# Fitting a minibinder to a bacterial nuclease domain

How can one small protein cover greasy side chains while satisfying the charged and hydrogen-bonding groups beside them? That is the problem posed by this site on a bacterial Phage-Barnase-EndoU-ColicinE5/D-RelE like nuclease 2 domain-containing protein, where hydrophobic strands lie between polar helical residues and lysine-bearing loops. All structures and binding effects described here are computed, not measured.

Target sequence: MEFTKSISGKEIRLTFKQWFHIIESHDYMGGNIEKVMETISSPDYIIKGIKGELIAIKHYHNTNIGEKCCVVVYKEEEKEGFIITAFFTSKPETIRKGGVVWQKQKLE

Starting binder: MTPEEIVELKAKENPNYTALEYFEDDDYLIILLWFEDKKTGSKSYIQYTFDKKTSKLVFRFEEKYN

Co-folded model of the target and the binder:
Amino acid sequence: MEFTKSISGKEIRLTFKQWFHIIESHDYMGGNIEKVMETISSPDYIIKGIKGELIAIKHYHNTNIGEKCCVVVYKEEEKEGFIITAFFTSKPETIRKGGVVWQKQKLE
Amino acid sequence: MTPEEIVELKAKENPNYTALEYFEDDDYLIILLWFEDKKTGSKSYIQYTFDKKTSKLVFRFEEKYN
């Protein structure tokens, strides 16, 4: 069982069962658990999904399959949350349908 | 089969969903179907993952989360 802290301060769990489902669905995700956890703790932006789930997105210049954005779908409850699925995409703009609810400020 | 046709087919196969979302990457179509039983408060989802070139189901799972 792995945990990461979301930007709202909640502990987001990833069970071994769920991690195995992610890599069975997207085999390239094997070896990328740290990117999944980092995308929740330090996203570039977060989109709200249709059922109130959250979709964290972080750009990675270099992954095992090239330049991609990591997308992590997770749900927050009152005190904690859990990861639903994760994948890489080259077209993160297609995911903005639910509206951005948080965005990392770039003042540098 | 197009991603939209696959999504429509899975929606018809699961008529009791309360919400449907899908995502595409370069190779895969990911479909999430959300379920909520308002009487019991039970919540679940089904994920389908399809290979877009072959239109074949790669992976399916269902998880109860409440």

The 66-residue binder meets the target with four strands and a loop. Each round mutates the template, meaning the best binder so far. Residues belong to the binder unless labelled as the target's.

## Round 1: E21K and D25I

Glu21, in the first strand, touches target Ile50 and hydrogen-bonds to its backbone, close to the like charge of target Glu53. Loop residue Asp25 hydrogen-bonds to target Tyr28 and touches target Thr89.

Predicted affinity is far lower, and the template stays. No reliable binding geometry emerges, so contacts cannot explain the loss.

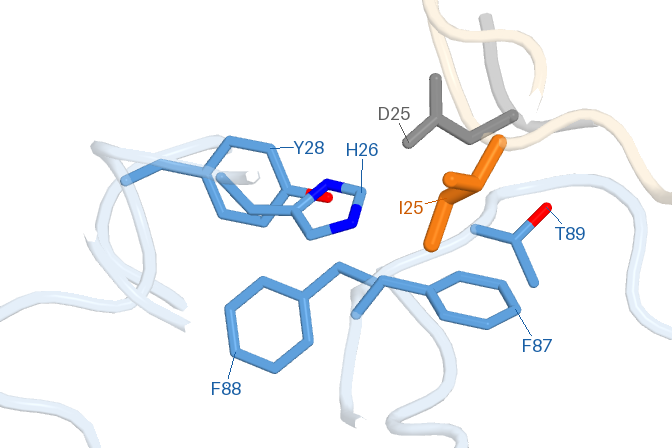
D25I laid onto the template's pose near target Tyr28 and Thr89, with the old side chain gray, the new one orange and target residues blue. These views use one predicted model apiece and draw its polar contacts as dashes; some don't hold up in repeat predictions, and the text doesn't count them.

## Round 2: E21Y and F23Y

Tyrosines replace Glu21, beside target Ile50, and Phe23, which nestles among target Ile55, Phe87 and Ile95.

The variant falls far behind in the prediction and cannot be placed confidently. A hydroxyl may be costly in that greasy patch, although either mutation could be responsible.

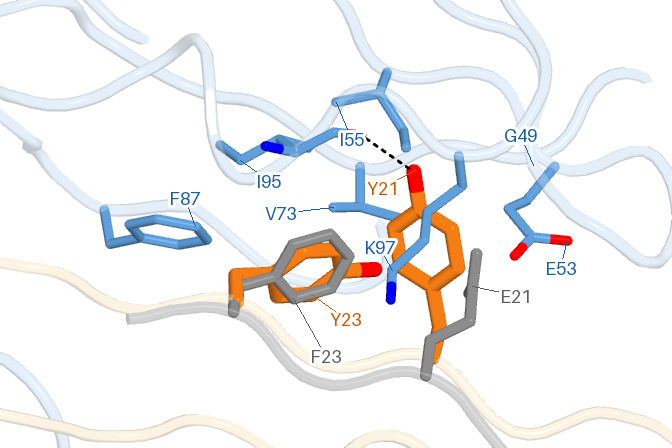
E21Y and F23Y with target Glu53, Ile55, Phe87 and Ile95.

## Round 3: E21R and I30D

The charge of Glu21 is reversed near target Glu53. In the second strand, Ile30, which contacts target His26 and Phe87, becomes acidic.

Predicted affinity is about unchanged, so the template stays. Arg21 hydrogen-bonds to the backbone of target Ile95, and Asp30 to target His26, but hydrogen bonds to target Gln18 and Ser25 disappear. Gains and losses may cancel.

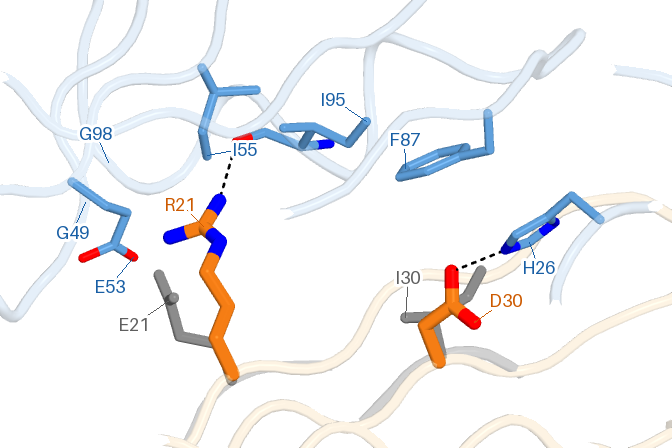
E21R and I30D with target His26, Glu53, Phe87 and Ile95.

## Round 4: E21Q and Q47S

Glu21 loses its charge beside target Ile50. Gln47, a third-strand residue hydrogen-bonded to target Ser25 and Thr85, is shortened.

This pair underperforms in silico, with no dependable pose. Serine may be too short to reach glutamine's partners, but its effect is not isolated.

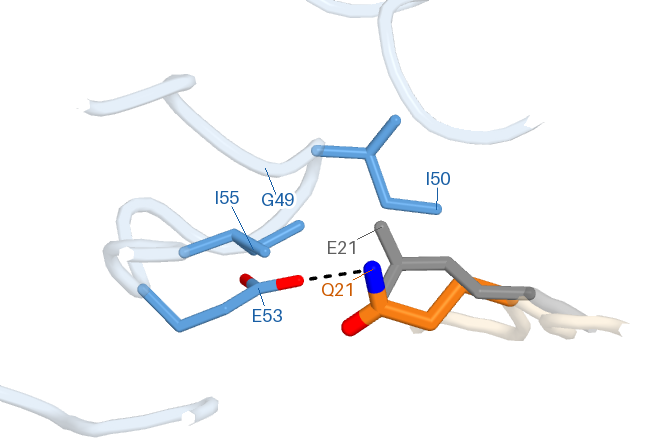
E21Q beside target Ile50 and Glu53.

## Round 5: E21Y and Y65D

Tyrosine replaces Glu21 next to target Ile50, while aspartate replaces Tyr65, which lies against target Lys75 and Phe82 from the fourth strand.

The result is expected to be a far weaker binder, and its placement is uncertain. Losing nonpolar cover for target Phe82 is one possible cause.

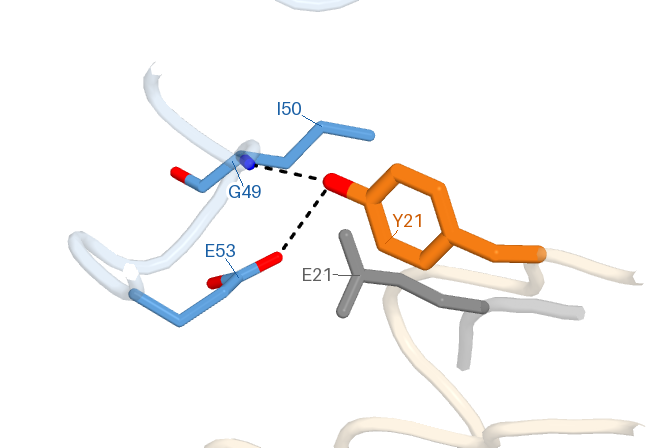
E21Y near target Gly49, Ile50 and Glu53.

## Round 6: E21Y and F59S

The same replacement of Glu21, by target Ile50, now accompanies a change at Phe59, whose fourth-strand ring rests on target His21, Glu24 and Ser25.

The prediction is roughly a tie, leaving the template in place. Tyr21 hydrogen-bonds to target Glu53 and the backbone of target Ile50 and Lys51. Ser59 bonds to target Ser25 as Gln47 lets go of it. Tyr21 can thus be accommodated, suggesting that its partner mutations matter in rounds 2 and 5.

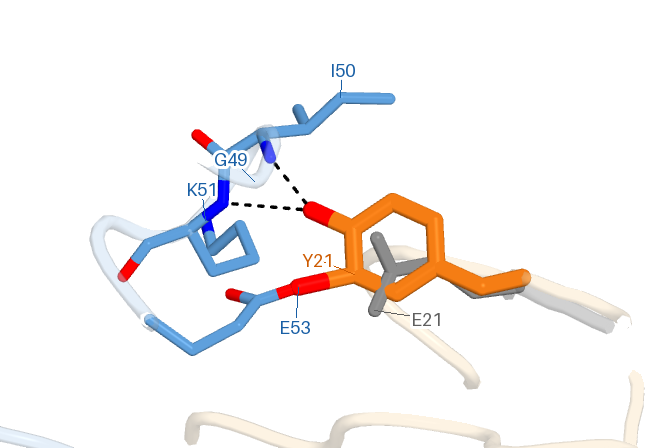
E21Y among target Gly49, Ile50, Lys51 and Glu53.

## Round 7: F23D and E63I

Phe23, against target Ile55, Phe87 and Ile95, becomes aspartate. Glu63, a fourth-strand residue that only grazes target Lys17, becomes isoleucine.

Predicted affinity is much lower, and no trustworthy complex forms. The likelier cause is trading a well-packed ring for a charge that prefers water.

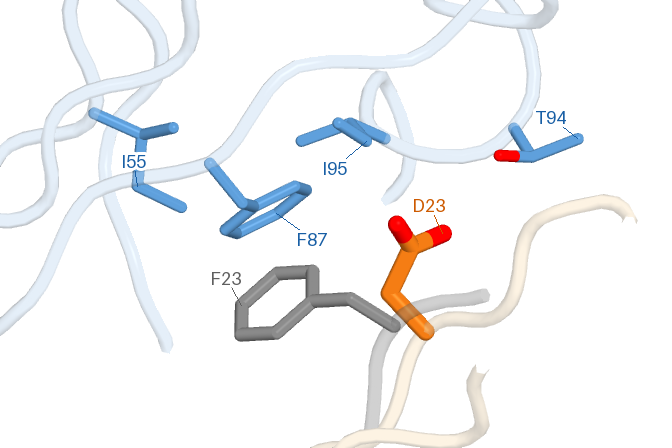
F23D overlaid on the template's pose near target Ile55, Phe87 and Ile95.

## Round 8: I30Y and W34K

Both mutations fall in the second strand, where Ile30 touches target His26 and Phe87, and Trp34 spans target Lys51, Glu53 and Ile84.

The variant underperforms badly in silico, its pose unresolved. Tyrosine may crowd its neighbours, while lysine gives up a broad ring and could repel target Lys51.

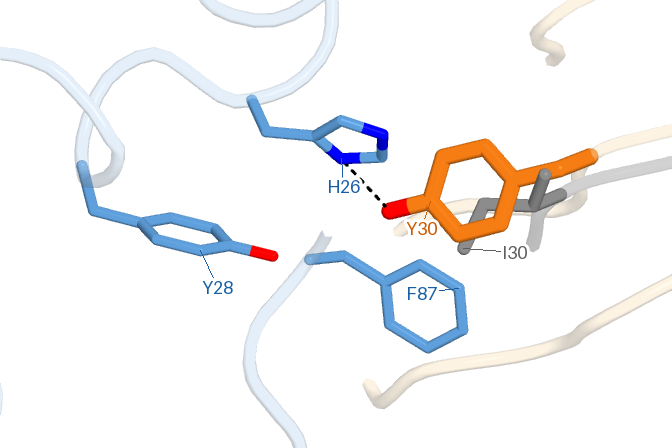
I30Y with target His26, Tyr28 and Phe87.

## Round 9: E21L and F61P

Leucine replaces Glu21 beside target Ile50. Proline replaces Phe61, which leans from the fourth strand onto target Gln18 and His21.

Predicted affinity barely moves, and neither mutation is kept. The binder shifts: Leu21 meets target Phe87, Phe23 trades target Ile55 for target Thr89 and Thr94, and Pro61 finds no lasting partner. Repacking may offset the missing ring.

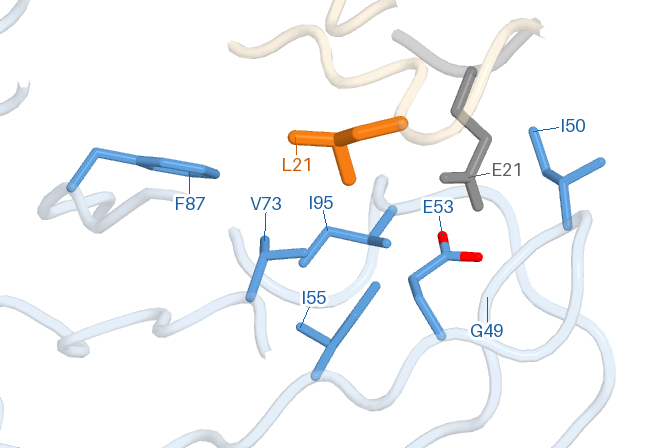
E21L with target Ile50, Glu53 and Phe87.

## Round 10: F23M and E36Q

Phe23, against target Ile55, Phe87 and Ile95, becomes methionine. Second-strand Glu36, salt-bridged to target Lys51, becomes neutral.

In silico the variant performs much like the template, which stays. Met23 contacts target Val73, Phe87 and Ile95, while Gln36 only brushes target Lys51. Another hydrophobic side chain apparently serves at position 23, and the salt bridge seems dispensable.

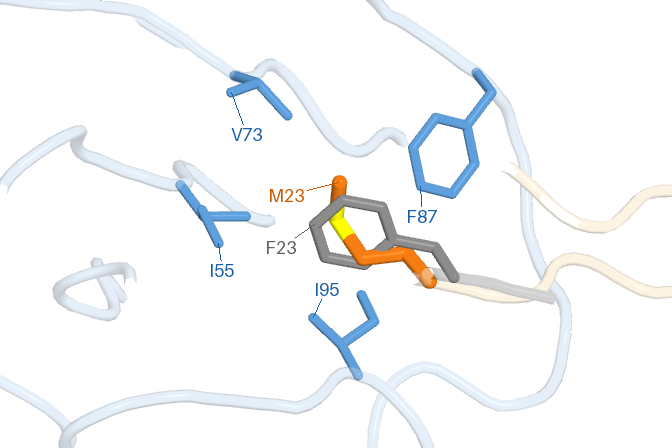
F23M among target Ile55, Val73, Phe87 and Ile95.

## Round 11: Y45V and Q47H

In the third strand, Tyr45 hydrogen-bonds to target Gln18 and touches target Ile84, while Gln47 bonds to target Ser25 and Thr85.

The pair comes out about level in the prediction and is not adopted. Both new side chains make only glancing contact, and Thr49 loses its bond to target Ser25. The contacts do not explain why this costs so little.

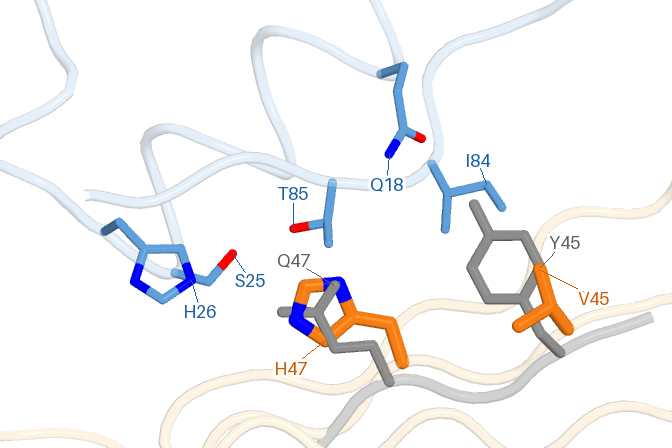
Y45V and Q47H with target Gln18, Ser25, Ile84 and Thr85.

## Round 12: Y45S and F61I

Smaller side chains replace the rings of Tyr45, by target Gln18 and Ile84, and Phe61, by target Gln18 and His21.

A weaker binder is expected, with no convincing pose. Earlier variants tolerate losing either ring, so the cost may lie in losing both, or in these particular replacements.

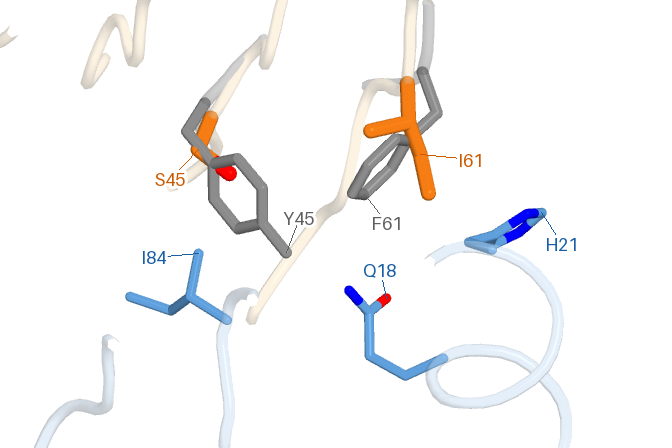
Y45S and F61I near target Gln18, His21 and Ile84.

## Round 13: D25Y and Y45K

Asp25, beside target Tyr28 and Thr89, becomes aromatic. Tyr45, against target Gln18 and Ile84, becomes positively charged.

This variant comes out far behind in the prediction, without a settled placement. Bulk in the loop or charge beside target Ile84 could be responsible. The starting design remains the template.

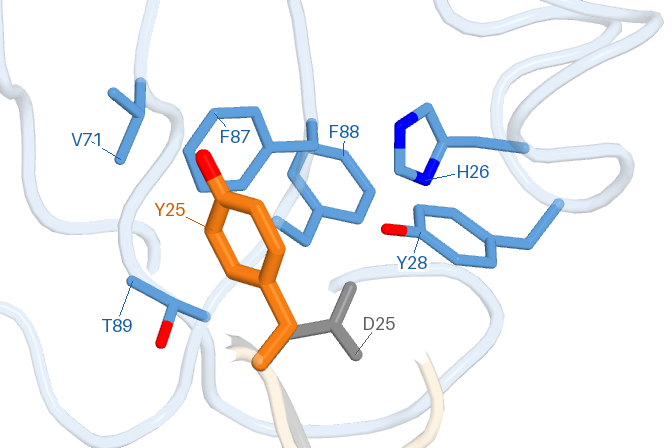
D25Y overlaid on the template's pose near target Tyr28, Phe87 and Thr89.

## Round 14: D25P and Y65V

Proline replaces Asp25, removing its hydrogen bond to target Tyr28. Valine replaces Tyr65, which covers target Lys75 and Phe82.

Predicted affinity is higher, and both mutations enter the template. Pro25 rests against target Phe87 and Thr89, and Val65 still touches target Phe82. Target Lys97 gains contact with Phe23 and a backbone hydrogen bond with Tyr22, though Gln47 loses its bond to target Ser25. Proline may hold the loop in a useful shape, but the two mutations are not tested separately.

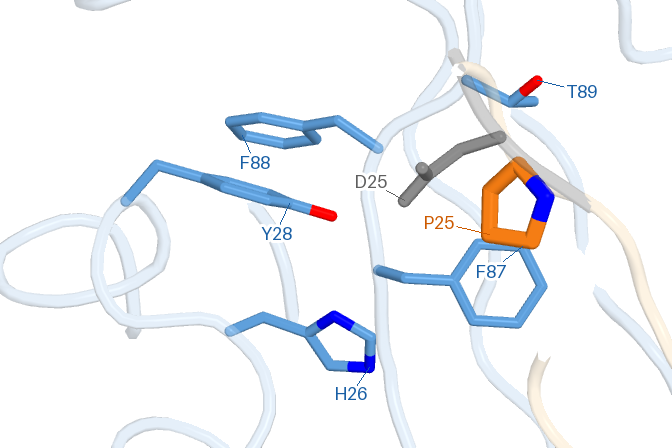
D25P beside target Tyr28, Phe87 and Thr89.

## Round 15: I30D and F59S

Small polar residues replace Ile30, against target His26 and Phe87, and Phe59, against target His21, Glu24 and Ser25.

The variant outperforms the template by a wide margin in silico and replaces it. Asp30 hydrogen-bonds to target His26, and Ser59 to target Ser25. Glu21 gains a salt bridge with target Lys97, while Glu36 loses its bridge to target Lys51.

Polar partners plausibly suit this part of the target. Yet each mutation appears earlier in a tied variant, so the benefit may depend on their pairing or on the surrounding sequence.

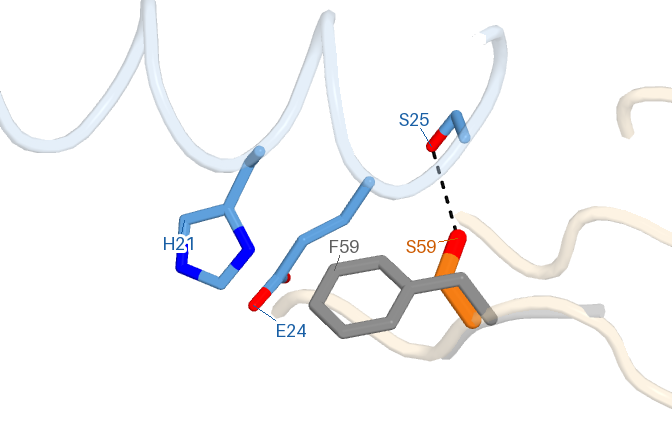
F59S with target His21, Glu24 and Ser25.

## Round 16: F61Y and V65Y

Phe61, now against target Lys17, Gln18 and His21, gains a hydroxyl. Val65, touching target Phe82, returns to tyrosine.

The pair comes out ahead in the prediction and is carried forward. Tyr61 keeps the same neighbours, Tyr65 again reaches target Lys75, and Gln47 gains a hydrogen bond to target His21. Broader coverage may help, though neither mutation can be credited alone.

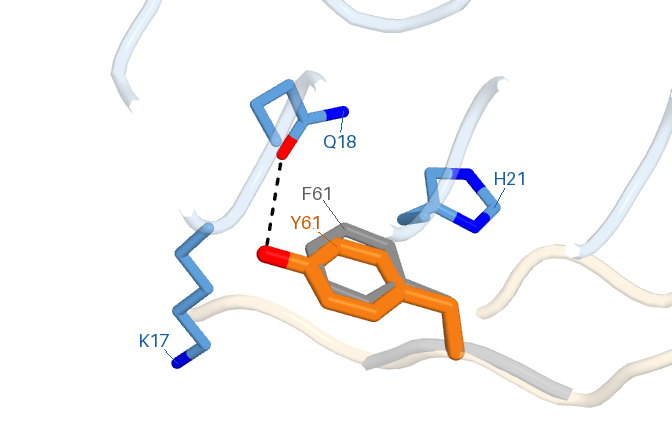
F61Y against target Lys17, Gln18 and His21.

## Round 17: E21Y and Q47S

In this template, Glu21 touches target Ile50 and pairs with target Lys97, while Gln47 hydrogen-bonds to target His21 and Thr85.

Replacing them makes predicted affinity far lower, so the template stays. Tyr21 touches target Gly49, Ile50 and Lys97 but cannot form a salt bridge, and Ser47 makes no stable contact. Losing these polar links together probably explains the drop.

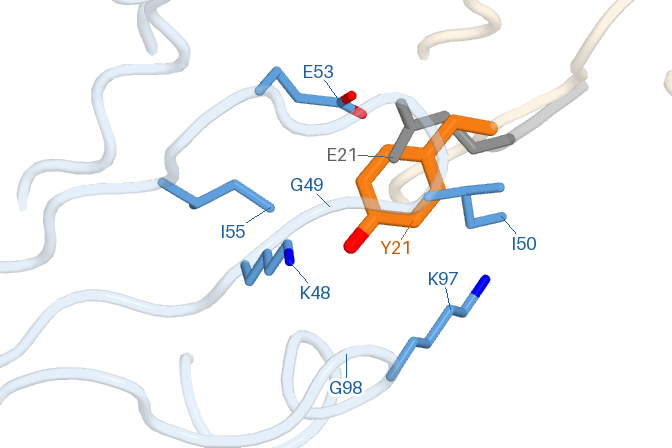
E21Y with target Gly49, Ile50, Glu53 and Lys97.

## Round 18: P25L and W34L

Leucines replace Pro25, on target Phe87, and Trp34, which spreads across target Lys51, Glu53, Lys75 and Ile84.

The variant is expected to be a weaker binder and is set aside. Leu25 still meets target Phe87, but Leu34 retains only target Lys51. Reduced coverage, a looser loop or both may be at work.

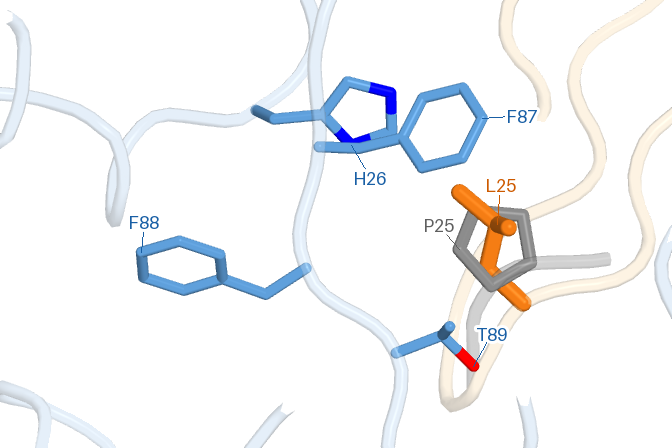
P25L near target His26, Phe87 and Thr89.

## The best design and what this target wants

The round 16 design is best overall, with far higher predicted affinity than the start. It carries D25P, I30D, F59S and F61Y.

Final sequence: MTPEEIVELKAKENPNYTALEYFEPDDYLDILLWFEDKKTGSKSYIQYTFDKKTSKLVSRYEEKYN

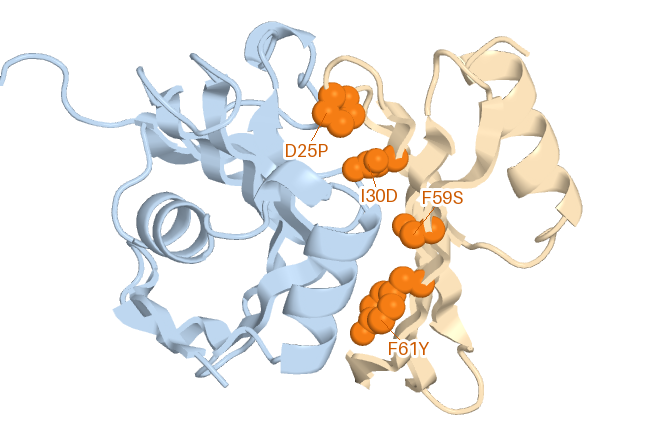
The final complex, with the target pale blue, the binder pale orange and side chains that differ from the start as orange spheres.

The predictions favor hydrophobic cover for the target's strands: phenylalanine, or perhaps methionine, at binder position 23 against target Val73 and Phe87, Trp34 over target Ile84, and Tyr65 on target Phe82. In the loop they favor compact Pro25, beside an unchanged Asp26 that pairs with target Lys68.

Around the target's helical face, they favor hydrogen-bonding partners: Asp30 for target His26, Ser59 for target Ser25, and Gln47 for target His21 and Thr85. Tyr45 and Tyr61 flank target Gln18. Across the site, Glu21 pairs with target Lys97 in the best design, although earlier variants tolerate other residues there.

The predictions disfavor variants with added polarity at position 23, bulky residues at 25, no ring at 34, serine at 47 or aspartate at 65. Because every mutation comes with a partner, these preferences are inferences that may shift with the surrounding sequence.